# Reading a nanobody interface with an SseB domain protein

Our target is an SseB N-terminal domain-containing protein from the Streptomycetaceae, and this sequence may cover just one domain of it: MELTAEIAAIRAGGGDPARLVGEFRRTALFVPFAVGDDGSHEGLMSAVTGGIRWFYAFTDEQALARFAVARADADRSWEYLSILGARLTDAVIPLVDGPAGVAVNVADEDGSMFFPPVSGIVPDAYAVDVDPAGAA

The site brings together helices, strands and loops. Facing it is a nanobody of 120 residues, with this starting sequence: QVQLVESGGGLVQAGGSLRLSCAASGFTFSFYLMGWYRQAPGKQRELVAAIDYRGSTDYADFVEGRFTISRGNAKNTVYLQMNSLSVEDTAVYYCATRNAFLPDPSNYYWGQGTQVTVSS

Predicted structure:
Amino acid sequence: MELTAEIAAIRAGGGDPARLVGEFRRTALFVPFAVGDDGSHEGLMSAVTGGIRWFYAFTDEQALARFAVARADADRSWEYLSILGARLTDAVIPLVDGPAGVAVNVADEDGSMFFPPVSGIVPDAYAVDVDPAGAA
Amino acid sequence: QVQLVESGGGLVQAGGSLRLSCAASGFTFSFYLMGWYRQAPGKQRELVAAIDYRGSTDYADFVEGRFTISRGNAKNTVYLQMNSLSVEDTAVYYCATRNAFLPDPSNYYWGQGTQVTVSS
């Protein structure tokens, strides 16, 4: 079972969220670097919406290329990190100021998926749905 | 596998208050969005309130100011505090859930409902 197949199953009204998260965690994803005004890399590319920082991740170079075309930026040099979904959620997101999630294949009309910063996806200390007072 | 069990309904005088609870099991609670719907006899089921994983809420126009949805994620439970109840609020109240990974998912899971009856 591959991540794209689990995404398709969820989008069709079926699928299993726990299996989807499991496949995301085991999938090597391409995460483009953000480029600063001086052309240098300024970390991993993200956007903030609804108070959440969303890192862009792609299941292959073709999905990244579709994103580059959609932004009218296909002639830019697109450098990226290849990283497991689990490393994004467990190592990268804890270093970010504020809540963050991962948006996969966002240029794909029928193939996109959002992995929000909740318990079971990111560590509880960085999940927006865990009560800070430790309420169980 | 997904199970939703509502409680807290009953008979209450107009102007009174009730607190509904929905206990969820059989799934990872954090991966789902929660909401309350209601259905009066002869009417279609309608949204009352929804809450997302950030705690951001959405209420039907008829609720404005009177009801509050909340979630106790550690207890896998969603609540609806209902104040200033009127006879028009008499209905069966249903807990509902859907996955949190898409902005417009196609499937919901429903509880069995709890009756709320407001007497004048």
């Amino acid at each position: 079972m591959e991540l794209t197949a689990e995404i398709a199953a969820i989008r069709a009204g079926g699928g299993d969220p726990a299996r989807l998260v499991g496949e995301f965690r085991r999938t090597a994803l391409f995460v483009p670097f953000a480029v600063g005004d001086d052309g240098s890399h300024e970390g991993l590319m993200s956007a903030v919406t609804g108070g959440i920082r969303w890192f862009y991740a792609f299941t292959d170079e073709q999905a990244l290329a579709r994103f580059a075309v959609a932004r009218a930026d296909a002639d830019r040099s697109w450098e990226y990190l290849s990283i497991l979904g689990a490393r994004l959620t467990d190592a990268v997101i804890p270093l970010v100021d504020g809540p963050a999630g991962v948006a996969v294949n966002v240029a794909d009309e029928d193939g996109s998926m959002f992995f929000p910063p909740v318990s079971g996806i990111v560590p509880d200390a960085y999940a927006v749905d865990v009560d800070p007072a430790g309420a169980a | 596998q997904v199970q939703l069990v509502e409680s807290g309904g009953g008979l209450v005088q107009a102007g009174g208050s009730l607190r509904l609870s929905c206990a969820a099991s059989g799934f990872t609670f954090s991966f789902y969005l929660m909401g309350w719907y209601r259905q009066a006899p002869g009417k279609q089921r309608e949204l009352v309130a929804a809450i997302d994983y950030r705690g951001s809420t959405d209420y039907a126009d008829f609720v404005e100011g009177r009801f509050t949805i909340s979630r106790g994620n550690a207890k896998n439970t969603v609540y609806l505090q209902m104040n200033s109840l009127s006879v028009e609020d008499t209905a069966v109240y249903y807990c509902a859930t859907r996955n949190a990974f898409l902005p417009d998912p196609s499937n919901y899971y429903w509880g069995q409902g709890t009756q709320v009856t407001v007497s004048s």

We number each chain sequentially, without an antibody numbering scheme. On the target, the helices supply Ile10, Arg11, Pro17, Leu20 and Val21, a strand supplies Met113 through Phe115, and loops add Gly13, Pro116, Val118 through Ile121, Val128 and Asp129.

Nothing here is measured in a laboratory: every structure and every outcome is computed. We compare each design with the template, meaning the best nanobody so far, and all mutations are in the binder.

## Design 1

Ser30Asn + Met34Val is predicted to impair binding. In the binder's CDR1, Ser30 rests against target Val118 and Ser119 and hydrogen-bonds to Asp129, while binder Met34 makes no steady contact. The variant cannot be placed reliably, so we cannot separate a disturbed hydrogen bond from a change inside the nanobody. We keep the starting design.

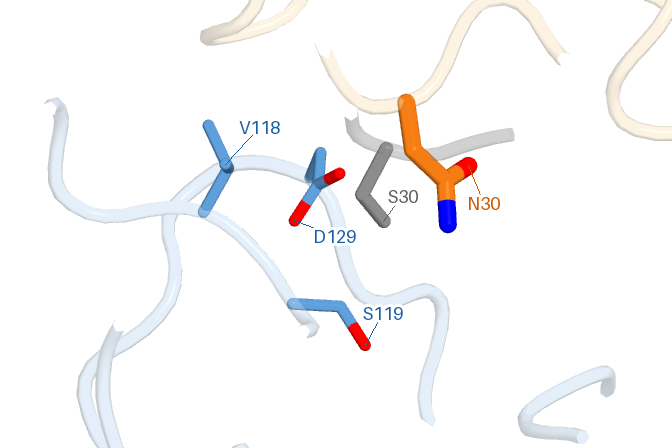
Ser30Asn is shown with the old side chain gray, the new one orange, and target Val118, Ser119 and Asp129 blue. In every panel, a dashed line is a polar contact in that particular model; a bond that most other predictions lack is treated as absent in the text.

## Design 2

Phe31Trp + Asn107His is computed to be favorable. Binder Phe31 lies against target Pro17, Val21, Val118, Gly120 and Ile121. Tryptophan trades Val118 for Ala18 and adds a hydrogen bond to the target's Ser119 backbone, something a phenyl ring cannot donate.

Meanwhile, binder His107 only grazes target Gly13, and binder Ser30 and Tyr32 loosen from target Ser119 and Pro17, respectively. The indole offers a plausible explanation, but the two mutations arrive together. Both enter the template.

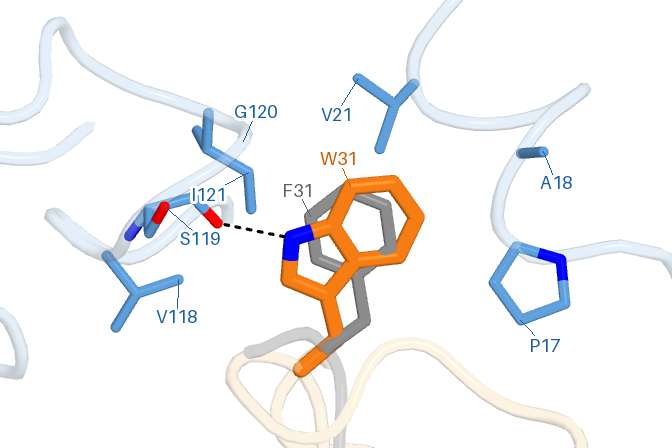
Phe31Trp appears among target Pro17, Ala18, Val21, Ser119 and Ile121.

## Design 3

For Tyr53Asn + Phe101Ile, the prediction is strongly unfavorable. Binder Tyr53 covers target Ile52, Pro116, Val118 and Val128. Binder Phe101, in CDR3, sits among target Leu20, Val21, Met113, Phe115, Pro116 and Ile121, with a backbone hydrogen bond to Phe114. Removing both rings probably sacrifices much of this hydrophobic fit, though no dependable arrangement emerges to show us. The template stands.

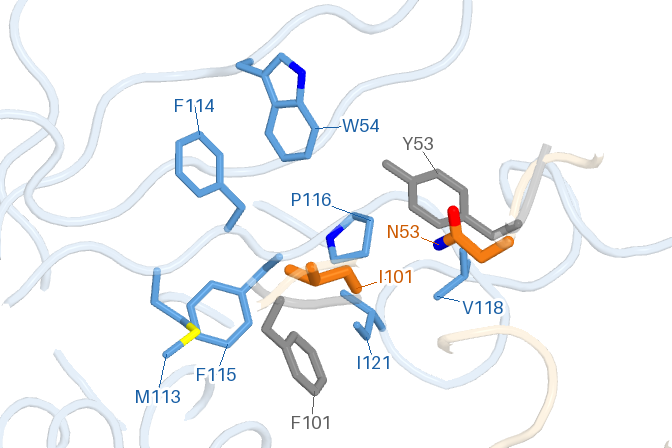
Tyr53Asn + Phe101Ile is laid onto the template's pose, beside target Trp54, Met113, Phe115, Pro116 and Val118.

## Design 4

Arg54Asn + Phe101Gln is predicted to impair binding severely. In the template, binder Arg54 reaches the backbone of target Gly50 and leans on Ile52 and Val128. Asparagine is shorter, and glutamine at binder position 101 brings a polar amide to a greasy patch. Either could hurt, and the variant's position is too uncertain to decide. We take neither forward.

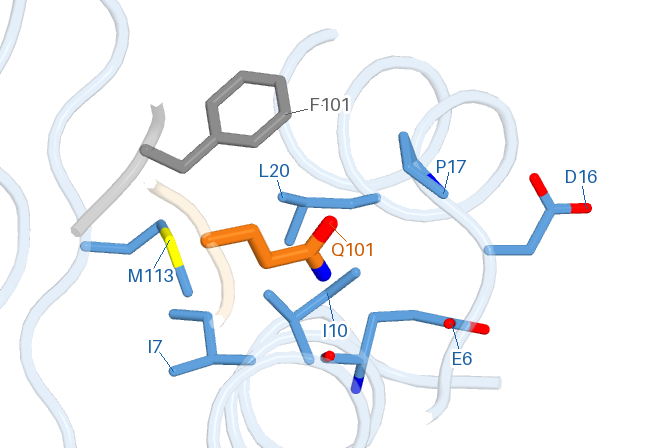
Phe101Gln is overlaid on the template's pose, with target Ile10, Pro17, Leu20 and Met113.

## Design 5

Next is Trp31Phe + Ala100Pro, computed to be highly unfavorable. Phenylalanine gives up the donor that binder Trp31 offers to target Ser119. Binder Ala100 only brushes target Phe114 and Pro116, but proline restricts the backbone and might misalign its neighbor, Phe101. Without a trustworthy model of the complex, that remains an inference. We stay with the template.

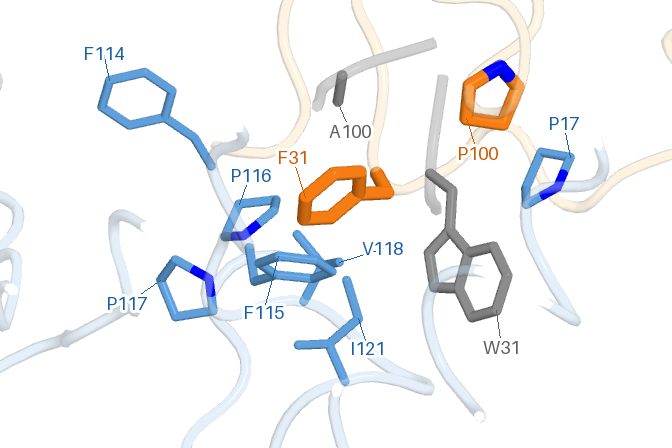
Trp31Phe + Ala100Pro is placed on the template's pose near target Pro17, Phe114, Pro116 and Ile121.

## Design 6

Phe101Ile + Leu102Ile is predicted to impair binding greatly, and we set it aside. Binder Phe101 fills the space between the target's helix and strand, while binder Leu102 touches target Arg11 and Met113. Both replacements are hydrophobic, yet the variant finds no convincing placement. Shape may matter here, since isoleucine branches close to the backbone and has no flat face.

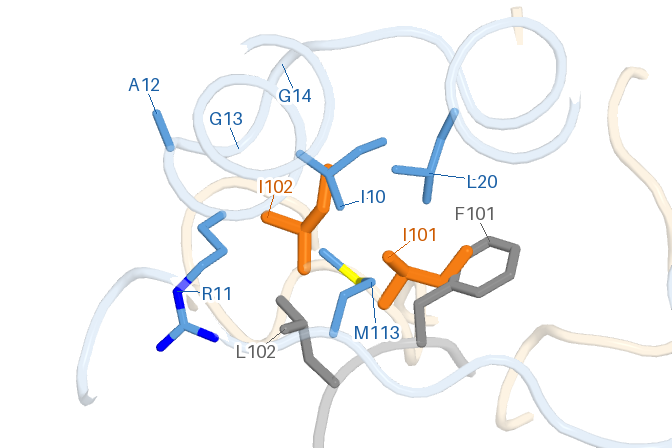
Phe101Ile + Leu102Ile is superimposed on the template's pose, with target Ile10, Arg11, Leu20 and Met113.

## Design 7

With Ser30Asn + Trp31Phe, the computed effect is strongly unfavorable. These adjacent binder residues hydrogen-bond to target Asp129 and Ser119, respectively. Changing both may loosen CDR1 from the target's loops, although the new contacts cannot be read with confidence. Serine and tryptophan stay.

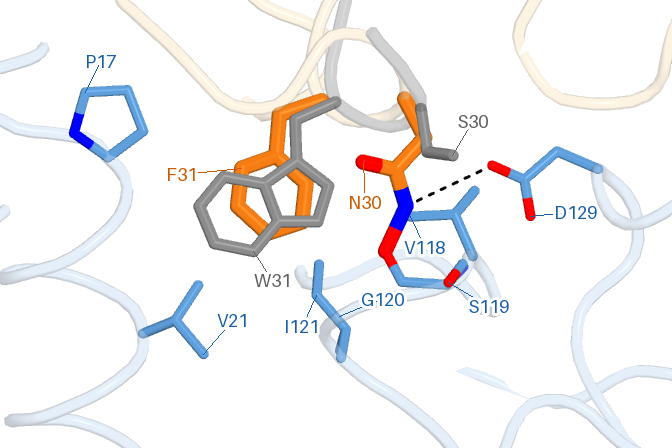
Ser30Asn + Trp31Phe faces target Pro17, Val21, Val118, Ser119 and Asp129.

## Design 8

Phe101Ala + Leu102Tyr is computed to be very unfavorable. Alanine leaves just a methyl group where the binder's ring meets target Met113, Phe115 and Pro116, and tyrosine adds bulk where leucine meets target Arg11. A ring next door apparently does not compensate, though the geometry is unresolved. The template is unchanged.

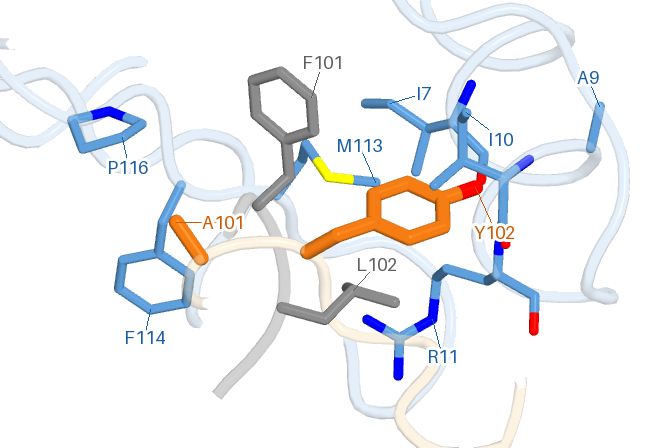
Phe101Ala + Leu102Tyr is laid over the template's pose, alongside target Ile10, Arg11, Met113 and Pro116.

## Design 9

Ser30Phe + Ser106His is predicted to impair binding sharply. Phenylalanine cannot reproduce the side-chain hydrogen bond from binder Ser30 to target Asp129, and it may crowd target Val118. Binder Ser106 merely skims target Arg11, but with no reliable placement we cannot rule out harm from histidine. We retain both serines.

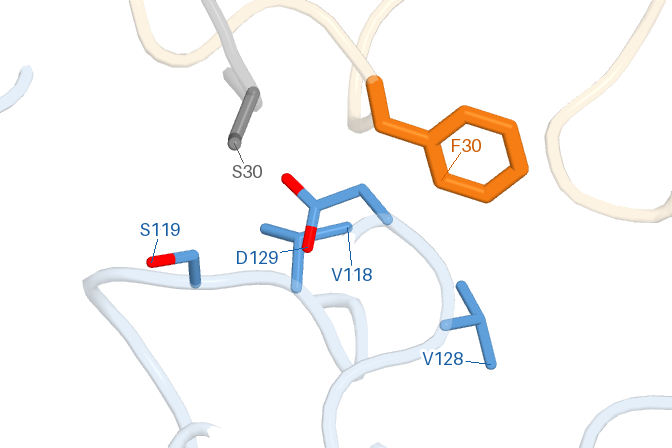
Ser30Phe is drawn with target Val118, Ser119, Val128 and Asp129.

## Design 10

Asn99Phe is predicted to improve binding. Binder Asn99 hardly reaches target Ile10, whereas phenylalanine settles against Ile10, Pro17, Leu20 and Met113. Binder Phe101 adjusts, releasing target Leu20 and Val21 and nestling against Phe114.

Because this mutation comes alone, we can give it the credit. The likely reason is that a nonpolar ring covers a hydrophobic patch that the small amide leaves largely unused. Phe99 joins the template.

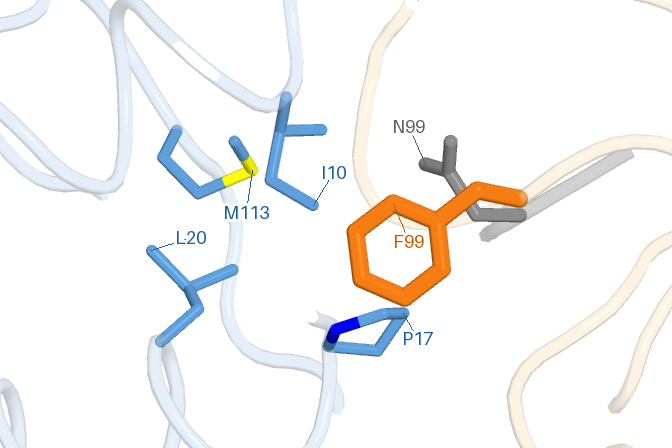
Asn99Phe is seen beside target Ile10, Pro17, Leu20 and Met113.

## Design 11

Phe101Ala is computed to be strongly unfavorable. In our current template, this ring contacts target Met113 through Pro116, along with Ile121. Alanine could in principle keep the backbone hydrogen bond to target Phe114, yet no credible complex results. This isolates the side chain's importance, probably as a hydrophobic anchor, and we keep it.

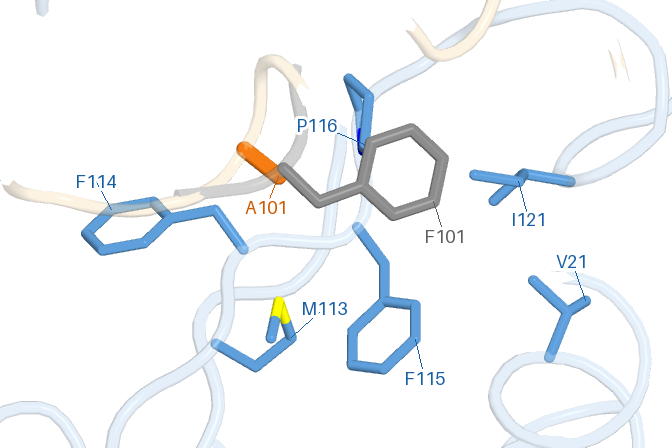
Phe101Ala appears with target Val21, Met113, Phe114, Phe115, Pro116 and Ile121.

## Design 12

Now take Tyr32Ala, which is predicted to impair binding severely. Binder Tyr32 makes only glancing contact with target Pro17, and the variant's placement is uncertain, so the contacts do not explain the result. Perhaps the ring supports the nanobody's own loops. Tyrosine remains.

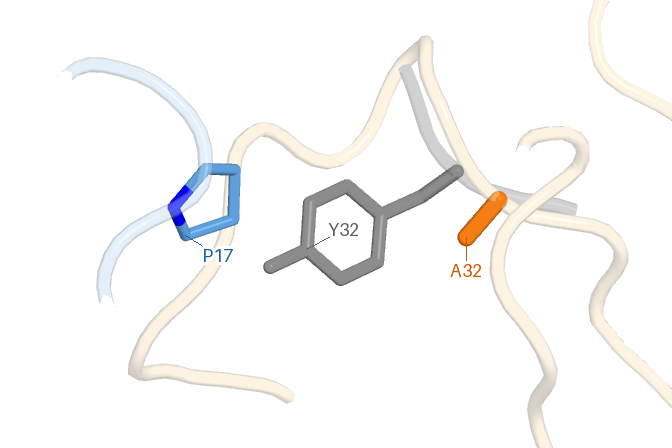
Tyr32Ala is shown next to target Pro17.

## Design 13

For Ala100Pro + His107Ser, the computed outcome is highly unfavorable. Binder His107 now rests on target Gly13, which serine may be too short to reach. Binder Ala100 has no persistent contact, so proline might act through loop shape. As in design 5, the pose is unresolved and a second mutation clouds the blame. We carry neither forward.

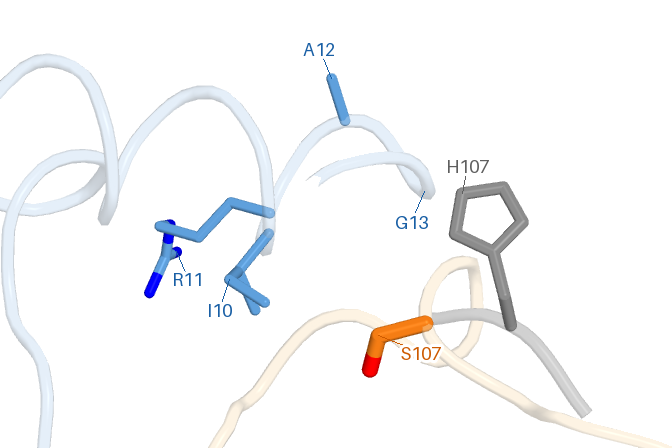
His107Ser is pictured with target Ile10, Arg11, Ala12 and Gly13.

## Design 14

Phe99Trp + His107Gln is predicted to impair binding greatly. Tryptophan may be too large for the space binder Phe99 occupies among target Ile10, Pro17, Leu20 and Met113. Glutamine also replaces the ring lying on target Gly13. We have no dependable structure to distinguish these effects, and the template holds.

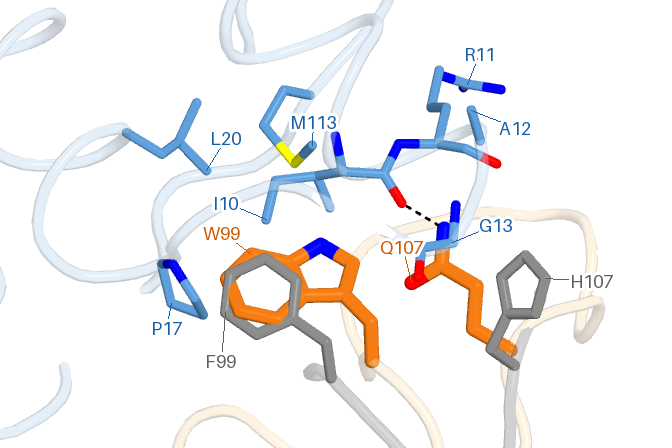
Phe99Trp + His107Gln is displayed with target Ile10, Gly13, Pro17, Leu20 and Met113.

## Design 15

Arg54Ala + Leu102Gln is computed to be favorable. Binder position 54 gives up target Gly50 and Ile52 and touches Val128 instead. Binder Gln102 keeps leucine's contact with target Arg11 but drops Met113. Elsewhere, binder Phe101 gains target Val118, and binder Phe99 loses target Met113.

Those exchanges do not clearly explain the gain. An amide may suit the charged surroundings of target Arg11, but we cannot credit either mutation alone. Both go into the template.

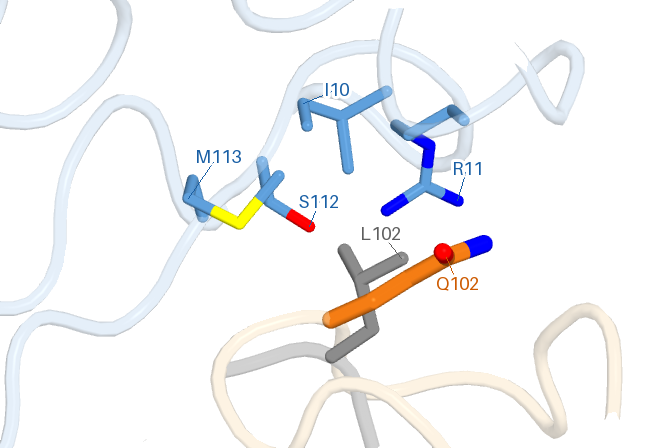
Leu102Gln is viewed with target Ile10, Arg11, Ser112 and Met113.

## Design 16

The prediction for Phe99Leu + Phe101Met is strongly unfavorable. Binder Leu99 retains target Ile10 and Pro17 but misses Leu20. Binder Met101 picks up target Leu20 and Val21, while losing Pro116, Val118 and Phe114, including the backbone hydrogen bond.

Binder Pro103 also leaves target Phe114, and binder Asp104 loses its salt bridge to target Arg11. New contacts, including a hydrogen bond from binder Gln102 to the target's Ile10 backbone, apparently cannot compensate. The rings may hold CDR3 in register, and we keep both.

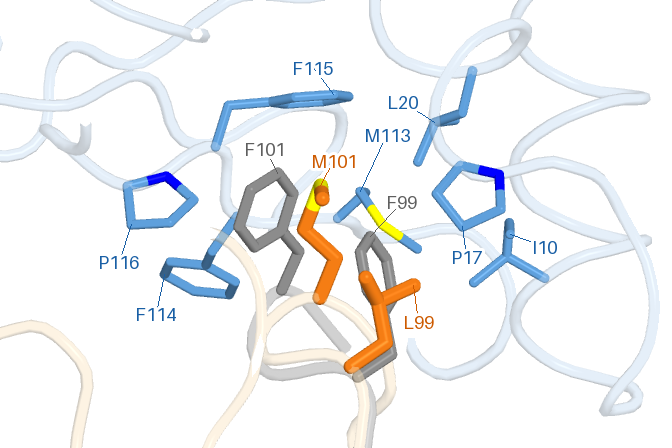
Phe99Leu + Phe101Met appears among target Ile10, Pro17, Leu20, Met113 and Phe114.

## Design 17

Trp31Tyr + Gln102Leu is predicted to impair binding. Binder Tyr31 exchanges target Ala18 for Val118 and hydrogen-bonds to the backbone of Gly120 instead of Ser119. Binder Leu102 and Phe99 regain target Met113, but binder Phe101 loses target Val118, and the salt bridge from binder Asp104 to target Arg11 disappears. Those losses may outweigh the added hydrophobic contact. We leave the template as it is.

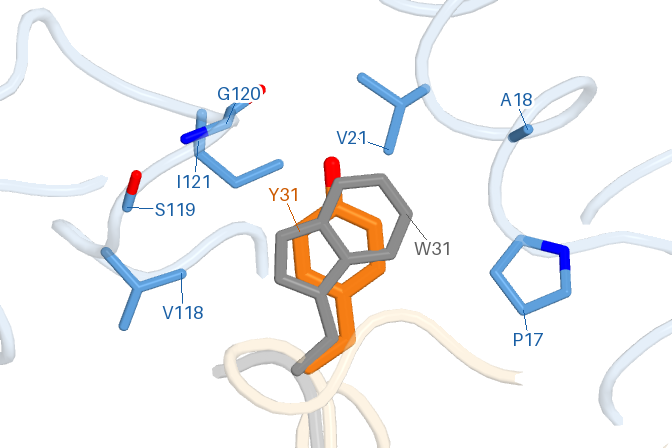
Trp31Tyr is drawn beside target Pro17, Ala18, Val118, Ser119 and Gly120.

## Design 18

Phe101Tyr + Gln102Tyr is computed to be very unfavorable. One mutation adds a hydroxyl to the ring surrounded by target Met113, Phe115 and Ile121, where burying it could be costly. The other puts a bulky ring where glutamine meets target Arg11. The variant cannot be positioned confidently, so the cause stays open, and we adopt neither.

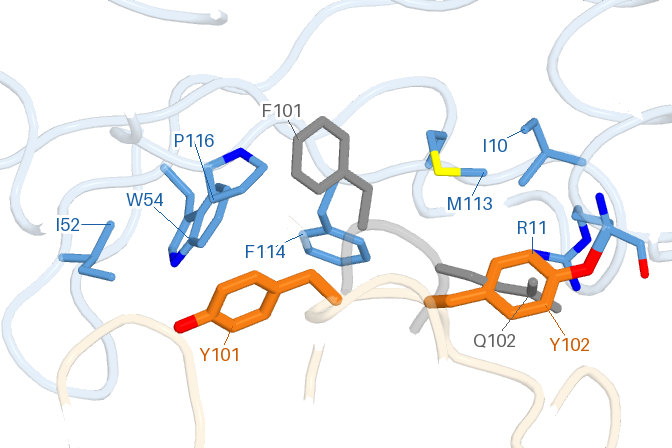
Phe101Tyr + Gln102Tyr is shown with target Arg11, Met113, Phe114 and Pro116.

## What this target wants from a binder

The best of the series is design 15, carrying Phe31Trp + Arg54Ala + Asn99Phe + Leu102Gln + Asn107His. Its predicted binding is far better than that of the start, and its modelled interface is moderately confident.

Here is its sequence: QVQLVESGGGLVQAGGSLRLSCAASGFTFSWYLMGWYRQAPGKQRELVAAIDYAGSTDYADFVEGRFTISRGNAKNTVYLQMNSLSVEDTAVYYCATRFAFQPDPSHYYWGQGTQVTVSS

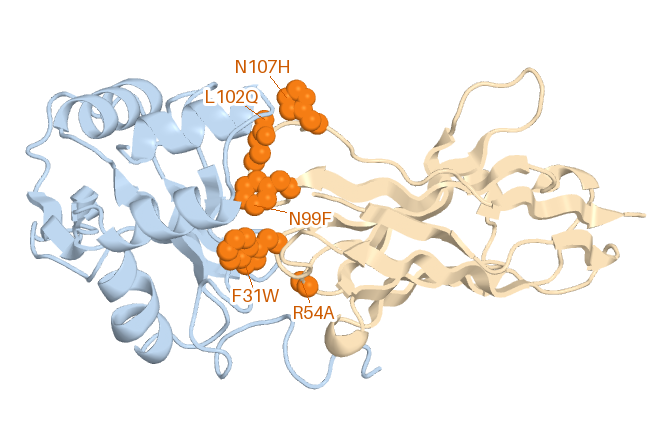
The whole complex shows the target in pale blue and the binder in pale orange, with side chains that differ from the start as orange spheres.

The predictions favor an aromatic core. Binder Phe101 lies along target Met113 through Pro116 and pairs its backbone with Phe114, while binder Phe99 covers target Ile10, Pro17 and Leu20. Single mutations support both choices. Binder Trp31 spans the target's helix and loop, and binder Tyr53 covers target Pro116, Val118 and Val128. Binder Tyr32 matters too, despite its scant contact.

Around that core, the favored design uses small or polar residues, though the evidence comes from paired mutations or contacts alone. Binder Ser30 and Asn73 hydrogen-bond to target Asp129, binder Gln102 and Asp104 engage target Arg11, binder His107 bonds to the target's Gly13 backbone, and alanine suffices at binder position 54.

The predictions argue most directly against alanine at binder positions 32 and 101. With less certainty about individual blame, they also discourage every other replacement tried for Phe101, leucine or tryptophan at 99, proline at 100 and larger side chains at 30. They favor well-fitted rings over the hydrophobic center, with polar partners at its rim.